# Designing a minibinder against a Rieske domain-containing protein

The target was a Rieske domain-containing protein from Pseudomonadota.

Target sequence: MAYENVCKQSLLYEGELVPCKLGDQEIVIMWPDGGKPKAYEARCPHEGVSLGRGDFNGRILYCTAHGWVFDGHSGKCLQPTGWAMKEYPMRLENGMVQVDIAGG

Starting binder sequence: DEELERELREAKRLVDLAKYYGMDEQDIEILEFHLRVAEDALEKYKKNPDDPEYREELRKRIEKRVRHVKRVIIEFLKENGLEYLLNQ

This is the structural model for those sequences.
């Protein structure tokens, strides 16, 4: 278990997806409306296109490359089904967002 | 329209100020990301004059992002004893 600081907690905003990095690992922090923020690998499972470039409306994340659609609360792909974003453990500690990419 | 552009310009100015006074680079990149999303939404707002529901959704998204960016920067300035810069 190796939580590392990513950014200040205050940079997160409900209803938004934030692209960021931890070392060489690209991640996104997605905060759905009425839910809590979660950290995910930024690469779309289909072809590795960055999900940080997707359009998130607070409920649904639309990947721009091939039109894959992800549920904002679960990270599961709704179209096509059977896929999911890779989630990393995340916590908010001392005003910082911390993520454990080894724990994914 | 004019108000959204003014608010966006002010937010950009505040990001530049935070950068000059040493805000962390990843924090700056995240703020700049929020502003780019707001800019894209403003462009869509301007290109769709005949869709009032879409324009209202875009306006709300722009205003929320701009307000968020400003709030984060004001907090940074206060934490670093730089709040006087807001009264220029």
């Amino acid at each position: 278990m190796a939580y590392e600081n990513v950014c200040k907690q205050s940079l997160l905003y409900e209803g938004e997806l934030v692209p960021c990095k931890l070392g060489d690992q690209e991640i996104v922090i997605m905060w759905p409306d009425g839910g809590k923020p979660k950290a995910y690998e930024a690469r779309c499972p289909h072809e590795g296109v960055s999900l940080g470039r997707g359009d998130f409306n607070g409920r649904i994340l639309y990947c721009t490359a091939h039109g894959w659609v992800f549920d904002g609360h679960s990270g599961k792909c709704l179209q096509p089904t059977g896929w999911a974003m890779k989630e990393y453990p995340m916590r908010l500690e001392n005003g910082m967002v911390q993520v454990d990419i080894a724990g994914g | 329209d004019e108000e959204l552009e003014r608010e966006l310009r002010e937010a950009k100015r505040l990001v530049d100020l935070a950068k000059y006074y040493g805000m962390d680079e990843q924090d700056i990149e995240i703020l700049e990301f929020h502003l780019r999303v707001a800019e894209d939404a403003l462009e869509k707002y301007k290109k769709n004059p005949d869709d009032p529901e879409y324009r209202e959704e875009l306006r709300k998204r722009i205003e929320k992002r701009v307000r968020h960016v400003k709030r984060v920067i004001i907090e940074f300035l206060k934490e670093n004893g730089l709040e006087y810069l807001l009264n220029q």

All structures and binding outcomes described here were computed rather than measured.

## The face of helix 2

The first design changed binder isoleucine 30 to valine. Ile30 had rested against target Cys7, Leu11 and Val18. Relative to the starting design, the change seemed to disfavor predicted complex formation strongly. No reliable binding arrangement emerged, suggesting that this hydrophobic patch needed isoleucine's extra carbon. The starting sequence remained the working design.

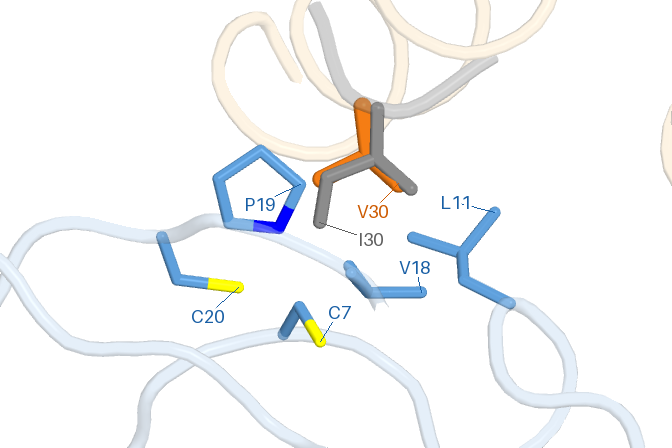
Isoleucine 30 (gray) to valine (orange), with target residues including Cys7, Leu11 and Val18 in blue. Here and below, any dashes link polar atoms that lie close in one sampled model; a bond that most other predictions lack is treated as absent in the text.

The next design changed binder glutamine 26 to arginine. Gln26 had touched target Cys20 and hydrogen-bonded to the backbone of target Lys21. Introducing arginine was predicted to lower binding sharply. The binder could not be placed with confidence, perhaps because a longer, charged side chain fitted poorly against this strand.

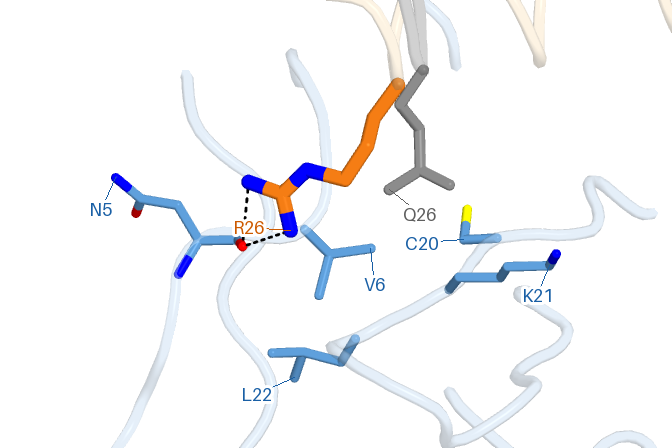
Glutamine 26 to arginine, with target Val6, Cys20 and Lys21.

## Along helix 3

Binder arginine 65 was changed to alanine. Arg65 had lain against target Glu16 in a salt bridge. The change amounted to a large gain for predicted binding and entered the working design. Ala65 only grazed target Tyr13, but binder Asp27 gained a salt bridge to target Lys8, and binder Phe33 and His34 reached target Val18 and Tyr13, respectively. Binder Gln26 lost target Cys20, and binder Glu79 lost target Lys8. Removing a long side chain probably let helix 2 settle more favorably, outweighing the lost contacts.

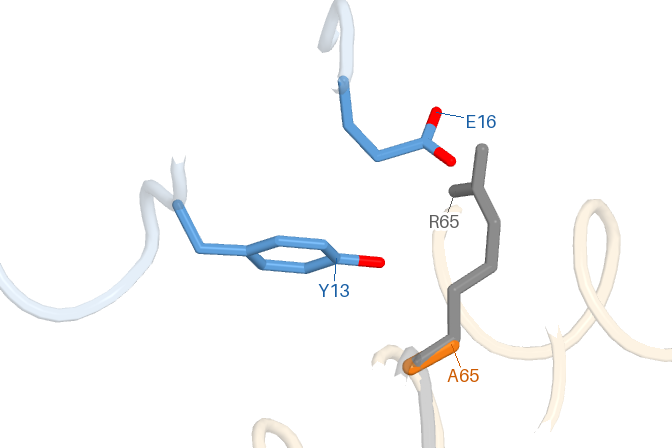
Arginine 65 to alanine, with target Tyr13 and Glu16.

Binder arginine 71, which had no lasting contact with the target, was changed to methionine. Binding held steady, per the model, and Arg71 stayed. Met71 also left the target alone, while binder His68 lost its contacts with target Leu11 at no evident cost.

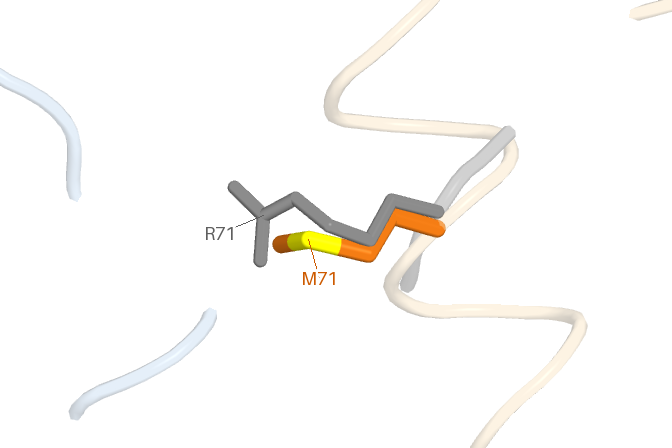
Arginine 71 to methionine, with no target residue close enough to draw.

Binder lysine 64 was changed to tyrosine. Lys64 had leaned on target Tyr13 and hydrogen-bonded to the backbone of target Glu14. The change greatly worsened modelled binding and was set aside. No dependable complex was found. A rigid ring probably could not reproduce lysine's combination of a flexible stem and a hydrogen-bonding tip.

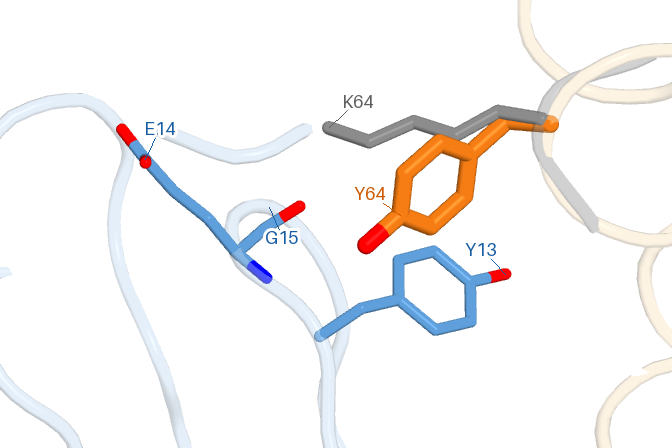
Lysine 64 to tyrosine, overlaid on the earlier design's pose, with target Tyr13, Glu14 and Gly15.

Binder glutamate 56, which had no regular target partner, was changed to arginine. Relative to the working design, predicted complex formation seemed unaffected, and Glu56 stayed. Arg56 found no partner either, which likely explained why reversing the charge mattered so little, although binder Ile30 added a contact with target Cys20.

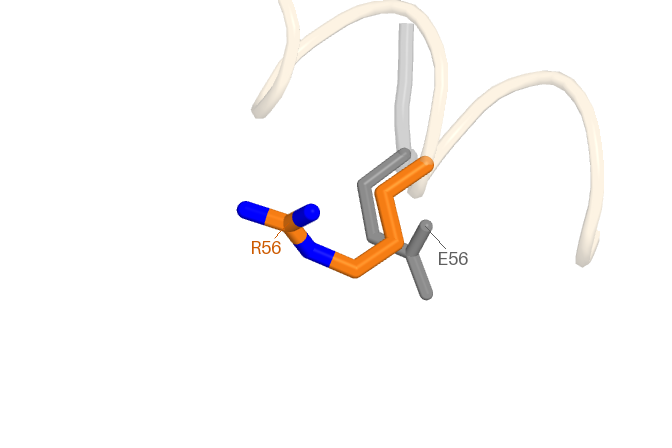
Glutamate 56 to arginine, with no target residue near enough to show.

Binder valine 72, which had brushed target Ser10 and Leu11, was changed to histidine. Introducing histidine was expected to lower binding greatly, so valine stayed. His72 pressed against target Leu11, but binder Phe33 lost target Val18, and binder Lys44 lost its salt bridge to target Asp55. A polar ring may have been a poor neighbor for the hydrophobic leucine.

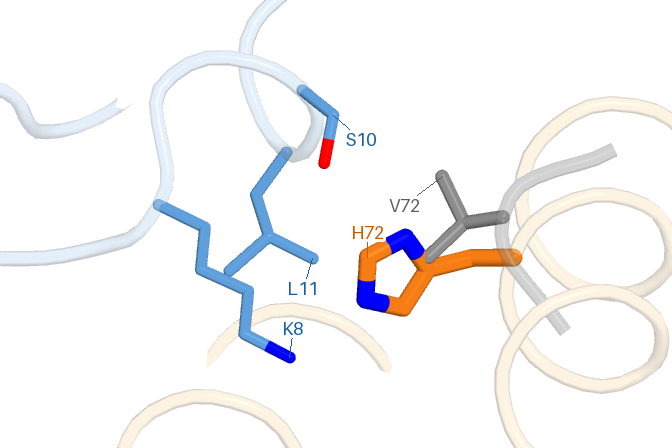
Valine 72 to histidine, with target Lys8, Ser10 and Leu11.

## Binder positions 41 and 61

Binder alanine 41, on helix 2, was changed to arginine. Ala41 had made no stable target contact. The change was a clear gain for predicted binding and joined Ala65 in the working design. Arg41 formed a salt bridge with target Glu16 and a hydrogen bond to the backbone of target Phe56. Binder Arg61 gave up those partners and target Asp55, turning instead to target Asp33, Gly15 and Asn57. Two arginines apparently covered this acidic region better than one.

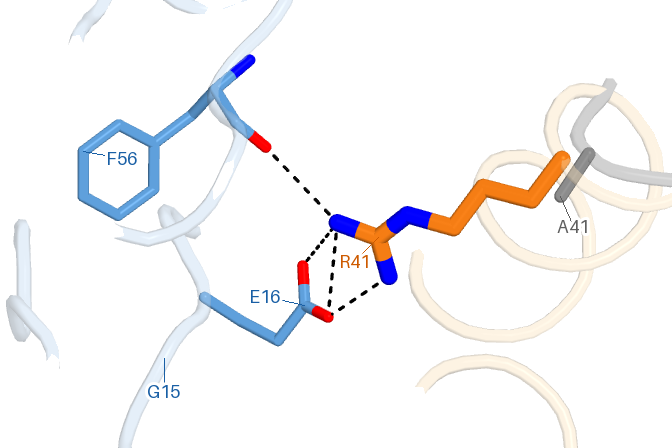
Alanine 41 to arginine, with target Gly15, Glu16 and Phe56.

Binder arginine 61 was then changed to asparagine. Arg61 had held a salt bridge to target Asp33 and hydrogen bonds to the backbone of target Gly15 and Asn57. Binding dropped steeply, per the model, and the change was discarded. Asn61 kept none of these contacts, presumably because it was short and uncharged. Binder Lys64 picked up target Asp33, but binder Ile30, His34 and His68 all lost contacts.

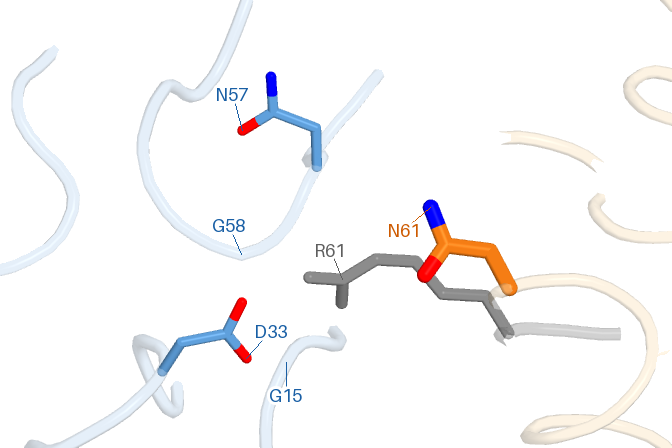
Arginine 61 to asparagine, with target Gly15, Asp33 and Asn57.

## Helix 3 and the target's loops

Binder histidine 68 was changed to tyrosine. His68 had hydrogen-bonded to the backbone of target Ser10 and Leu11 while resting on target Leu11 and Tyr13. The change worsened computed binding and was not kept. Tyr68 preserved all but the Ser10 bond. Binder Gln26 and His34 gained contacts, but binder Asp27, Ile30 and Leu31 lost packing against target Lys8, Cys7 and Leu11, respectively. The larger ring may have displaced helix 2.

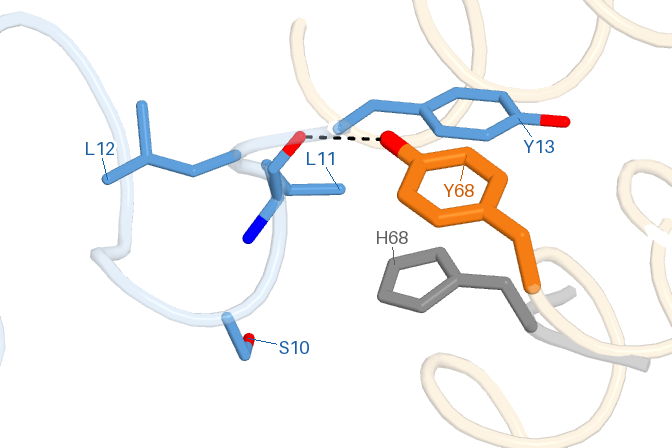
Histidine 68 to tyrosine, with target Ser10, Leu11 and Tyr13.

Binder arginine 71, still without a stable target partner, was again changed to methionine. Relative to the working design, which now carried Arg41, predicted complex formation seemed unaffected, and Arg71 stayed. As before, Met71 formed no lasting contact and binder His68 lost its hold on target Leu11.

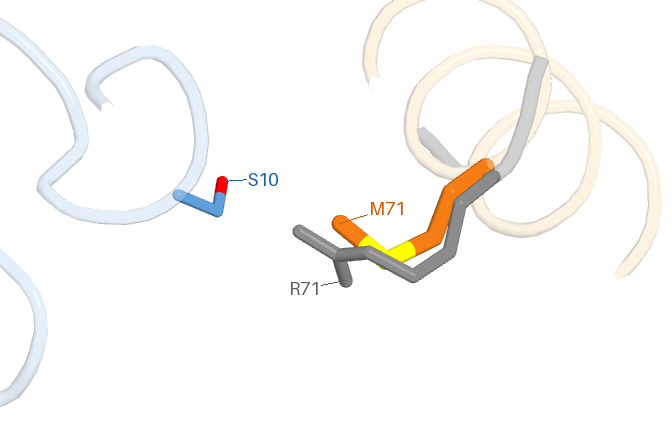
Arginine 71 to methionine, with target Ser10.

Binder arginine 61, the partner of target Gly15, Asp33 and Asn57, was changed to histidine. Introducing histidine lowered predicted binding, so arginine remained. His61 only skimmed target Asn57, while binder Ile30 lost target Cys7 and binder His68 lost target Ser10. Like asparagine, histidine probably lacked the reach and charge this site needed.

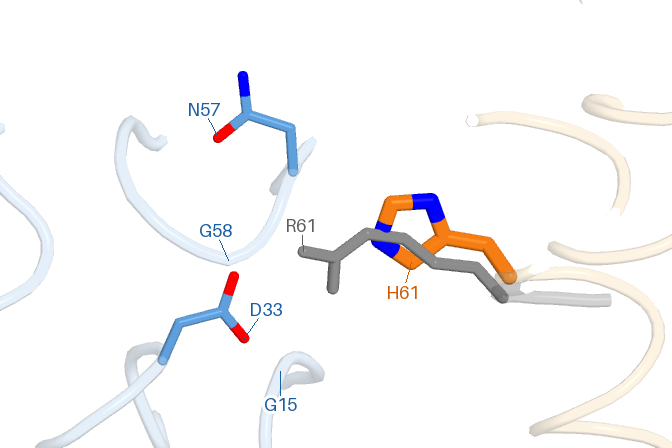
Arginine 61 to histidine, with target Gly15, Asp33 and Asn57.

Binder valine 72, in light contact with target Ser10 and Leu11, was changed to phenylalanine. This was a non-event for predicted binding and was not carried forward. Phe72 lay against target Lys8, Ser10 and Leu11, a gain perhaps offset by binder His68 losing target Leu11. Since a large ring was tolerated, histidine's earlier penalty more likely came from polarity than from size.

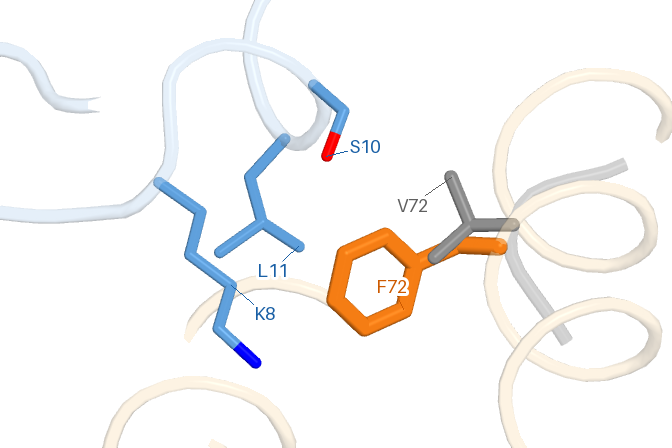
Valine 72 to phenylalanine, with target Lys8, Ser10 and Leu11.

Binder proline 52, which lay away from the target, was changed to isoleucine. Modelled binding held steady, and proline stayed. No contacts were gained or lost, as might be expected outside the interface.

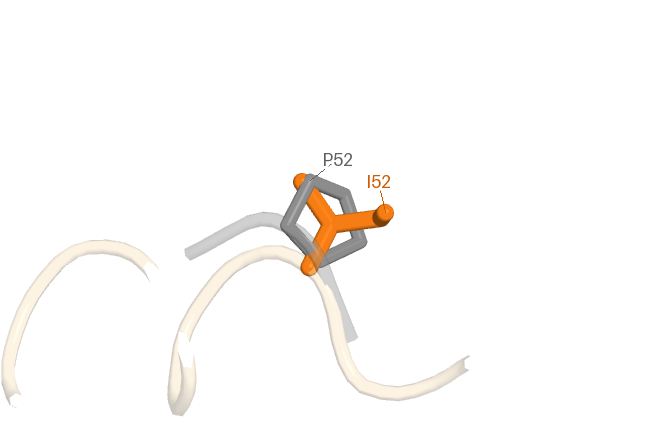
Proline 52 to isoleucine, with no target residue close enough to appear.

Binder lysine 64, which had engaged target Tyr13 and the backbone of target Glu14, was changed to leucine. The change greatly worsened predicted binding and was dropped. Leu64 made only glancing contact with Tyr13 and lost the Glu14 bond, while contacts around target Ser10 and Leu11 rearranged. Together with the tyrosine result, this suggested that lysine's reach and amino group mattered more than hydrophobic bulk.

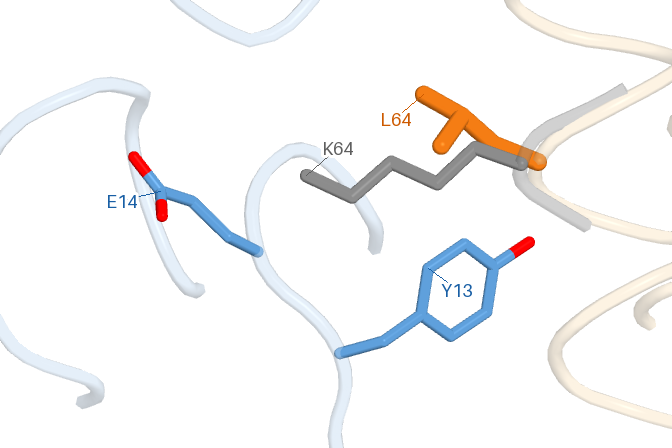
Lysine 64 to leucine, with target Tyr13 and Glu14.

Binder alanine 65, which had just reached target Tyr13, was changed to methionine. Relative to the working design, the change seemed to disfavor modelled complex formation, so alanine stayed. Met65 settled against target Tyr13 and Glu16, and binder Gln26 and Phe33 gained contacts. However, binder Ile30 lost target Cys7, and binder His34 and His68 lost hydrogen bonds to the target backbone. As with the original arginine, a long side chain apparently made local contacts at the expense of the wider fit.

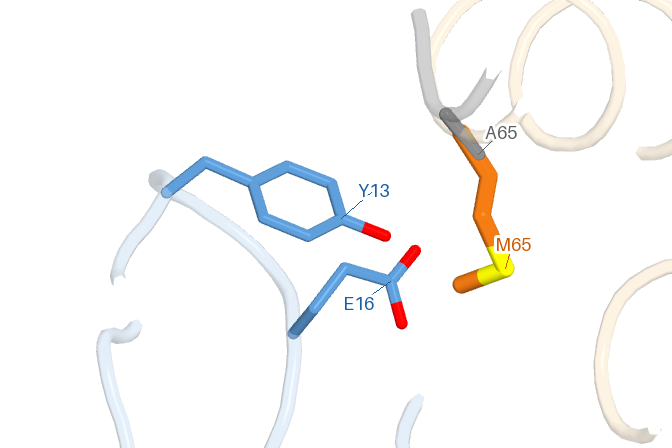
Alanine 65 to methionine, with target Tyr13 and Glu16.

## Helix 2 beside target Val18 and Pro19

Binder phenylalanine 33, which had rested on target Val18 and Pro19, was changed to tyrosine. Introducing tyrosine left predicted binding intact, and Phe33 was retained. Tyr33 kept those contacts, touched target Gly52 and hydrogen-bonded to its backbone. The new bond may only have repaid the cost of taking the hydroxyl out of water.

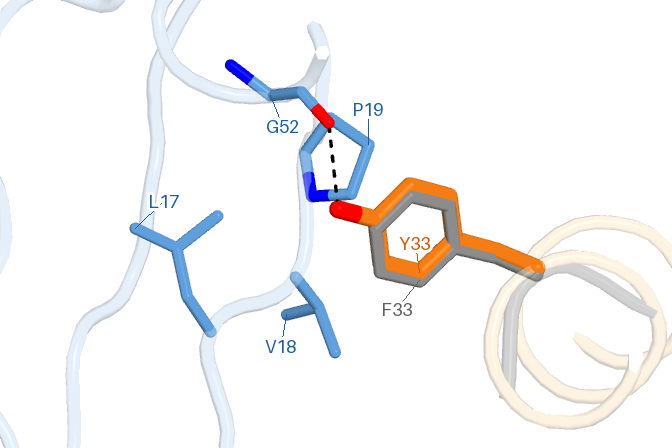
Phenylalanine 33 to tyrosine, with target Val18, Pro19 and Gly52.

## The whole interface

The best design combined arginine 65 to alanine with alanine 41 to arginine. It was predicted to bind far better than the starting design, through a confidently modelled interface.

Final binder sequence: DEELERELREAKRLVDLAKYYGMDEQDIEILEFHLRVAEDRLEKYKKNPDDPEYREELRKRIEKAVRHVKRVIIEFLKENGLEYLLNQ

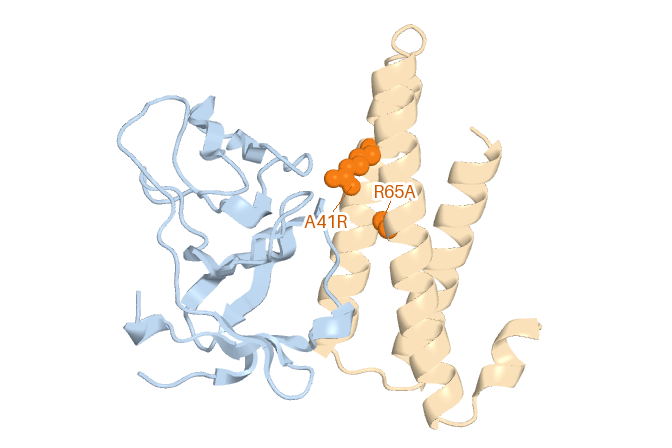
The final complex, with the target in pale blue, the binder in pale orange and the changed side chains as orange spheres.

The predictions favored a binder that covered target Cys7, Leu11, Val18 and Pro19 with hydrophobic side chains: isoleucine at 30, leucine at 31, and phenylalanine or tyrosine at 33. Around that patch, binder Gln26, His34, Lys64 and His68 hydrogen-bonded to the target backbone, with all but Gln26 also resting on target Tyr13. Complementary charges completed the interface, as binder Asp27 met target Lys8, and binder Arg41, Lys44 and Arg61 met target Glu16, Asp55 and Asp33, respectively.

The predictions also favored keeping binder position 65 small. They disfavored shortening Ile30 or Arg61, and placing arginine at 26, tyrosine or leucine at 64, tyrosine at 68 or histidine at 72. The changes tried at binder positions 52, 56 and 71 made little difference, and added local contacts brought no predicted benefit when they disturbed the fit around target Cys7, Ser10 and Leu11.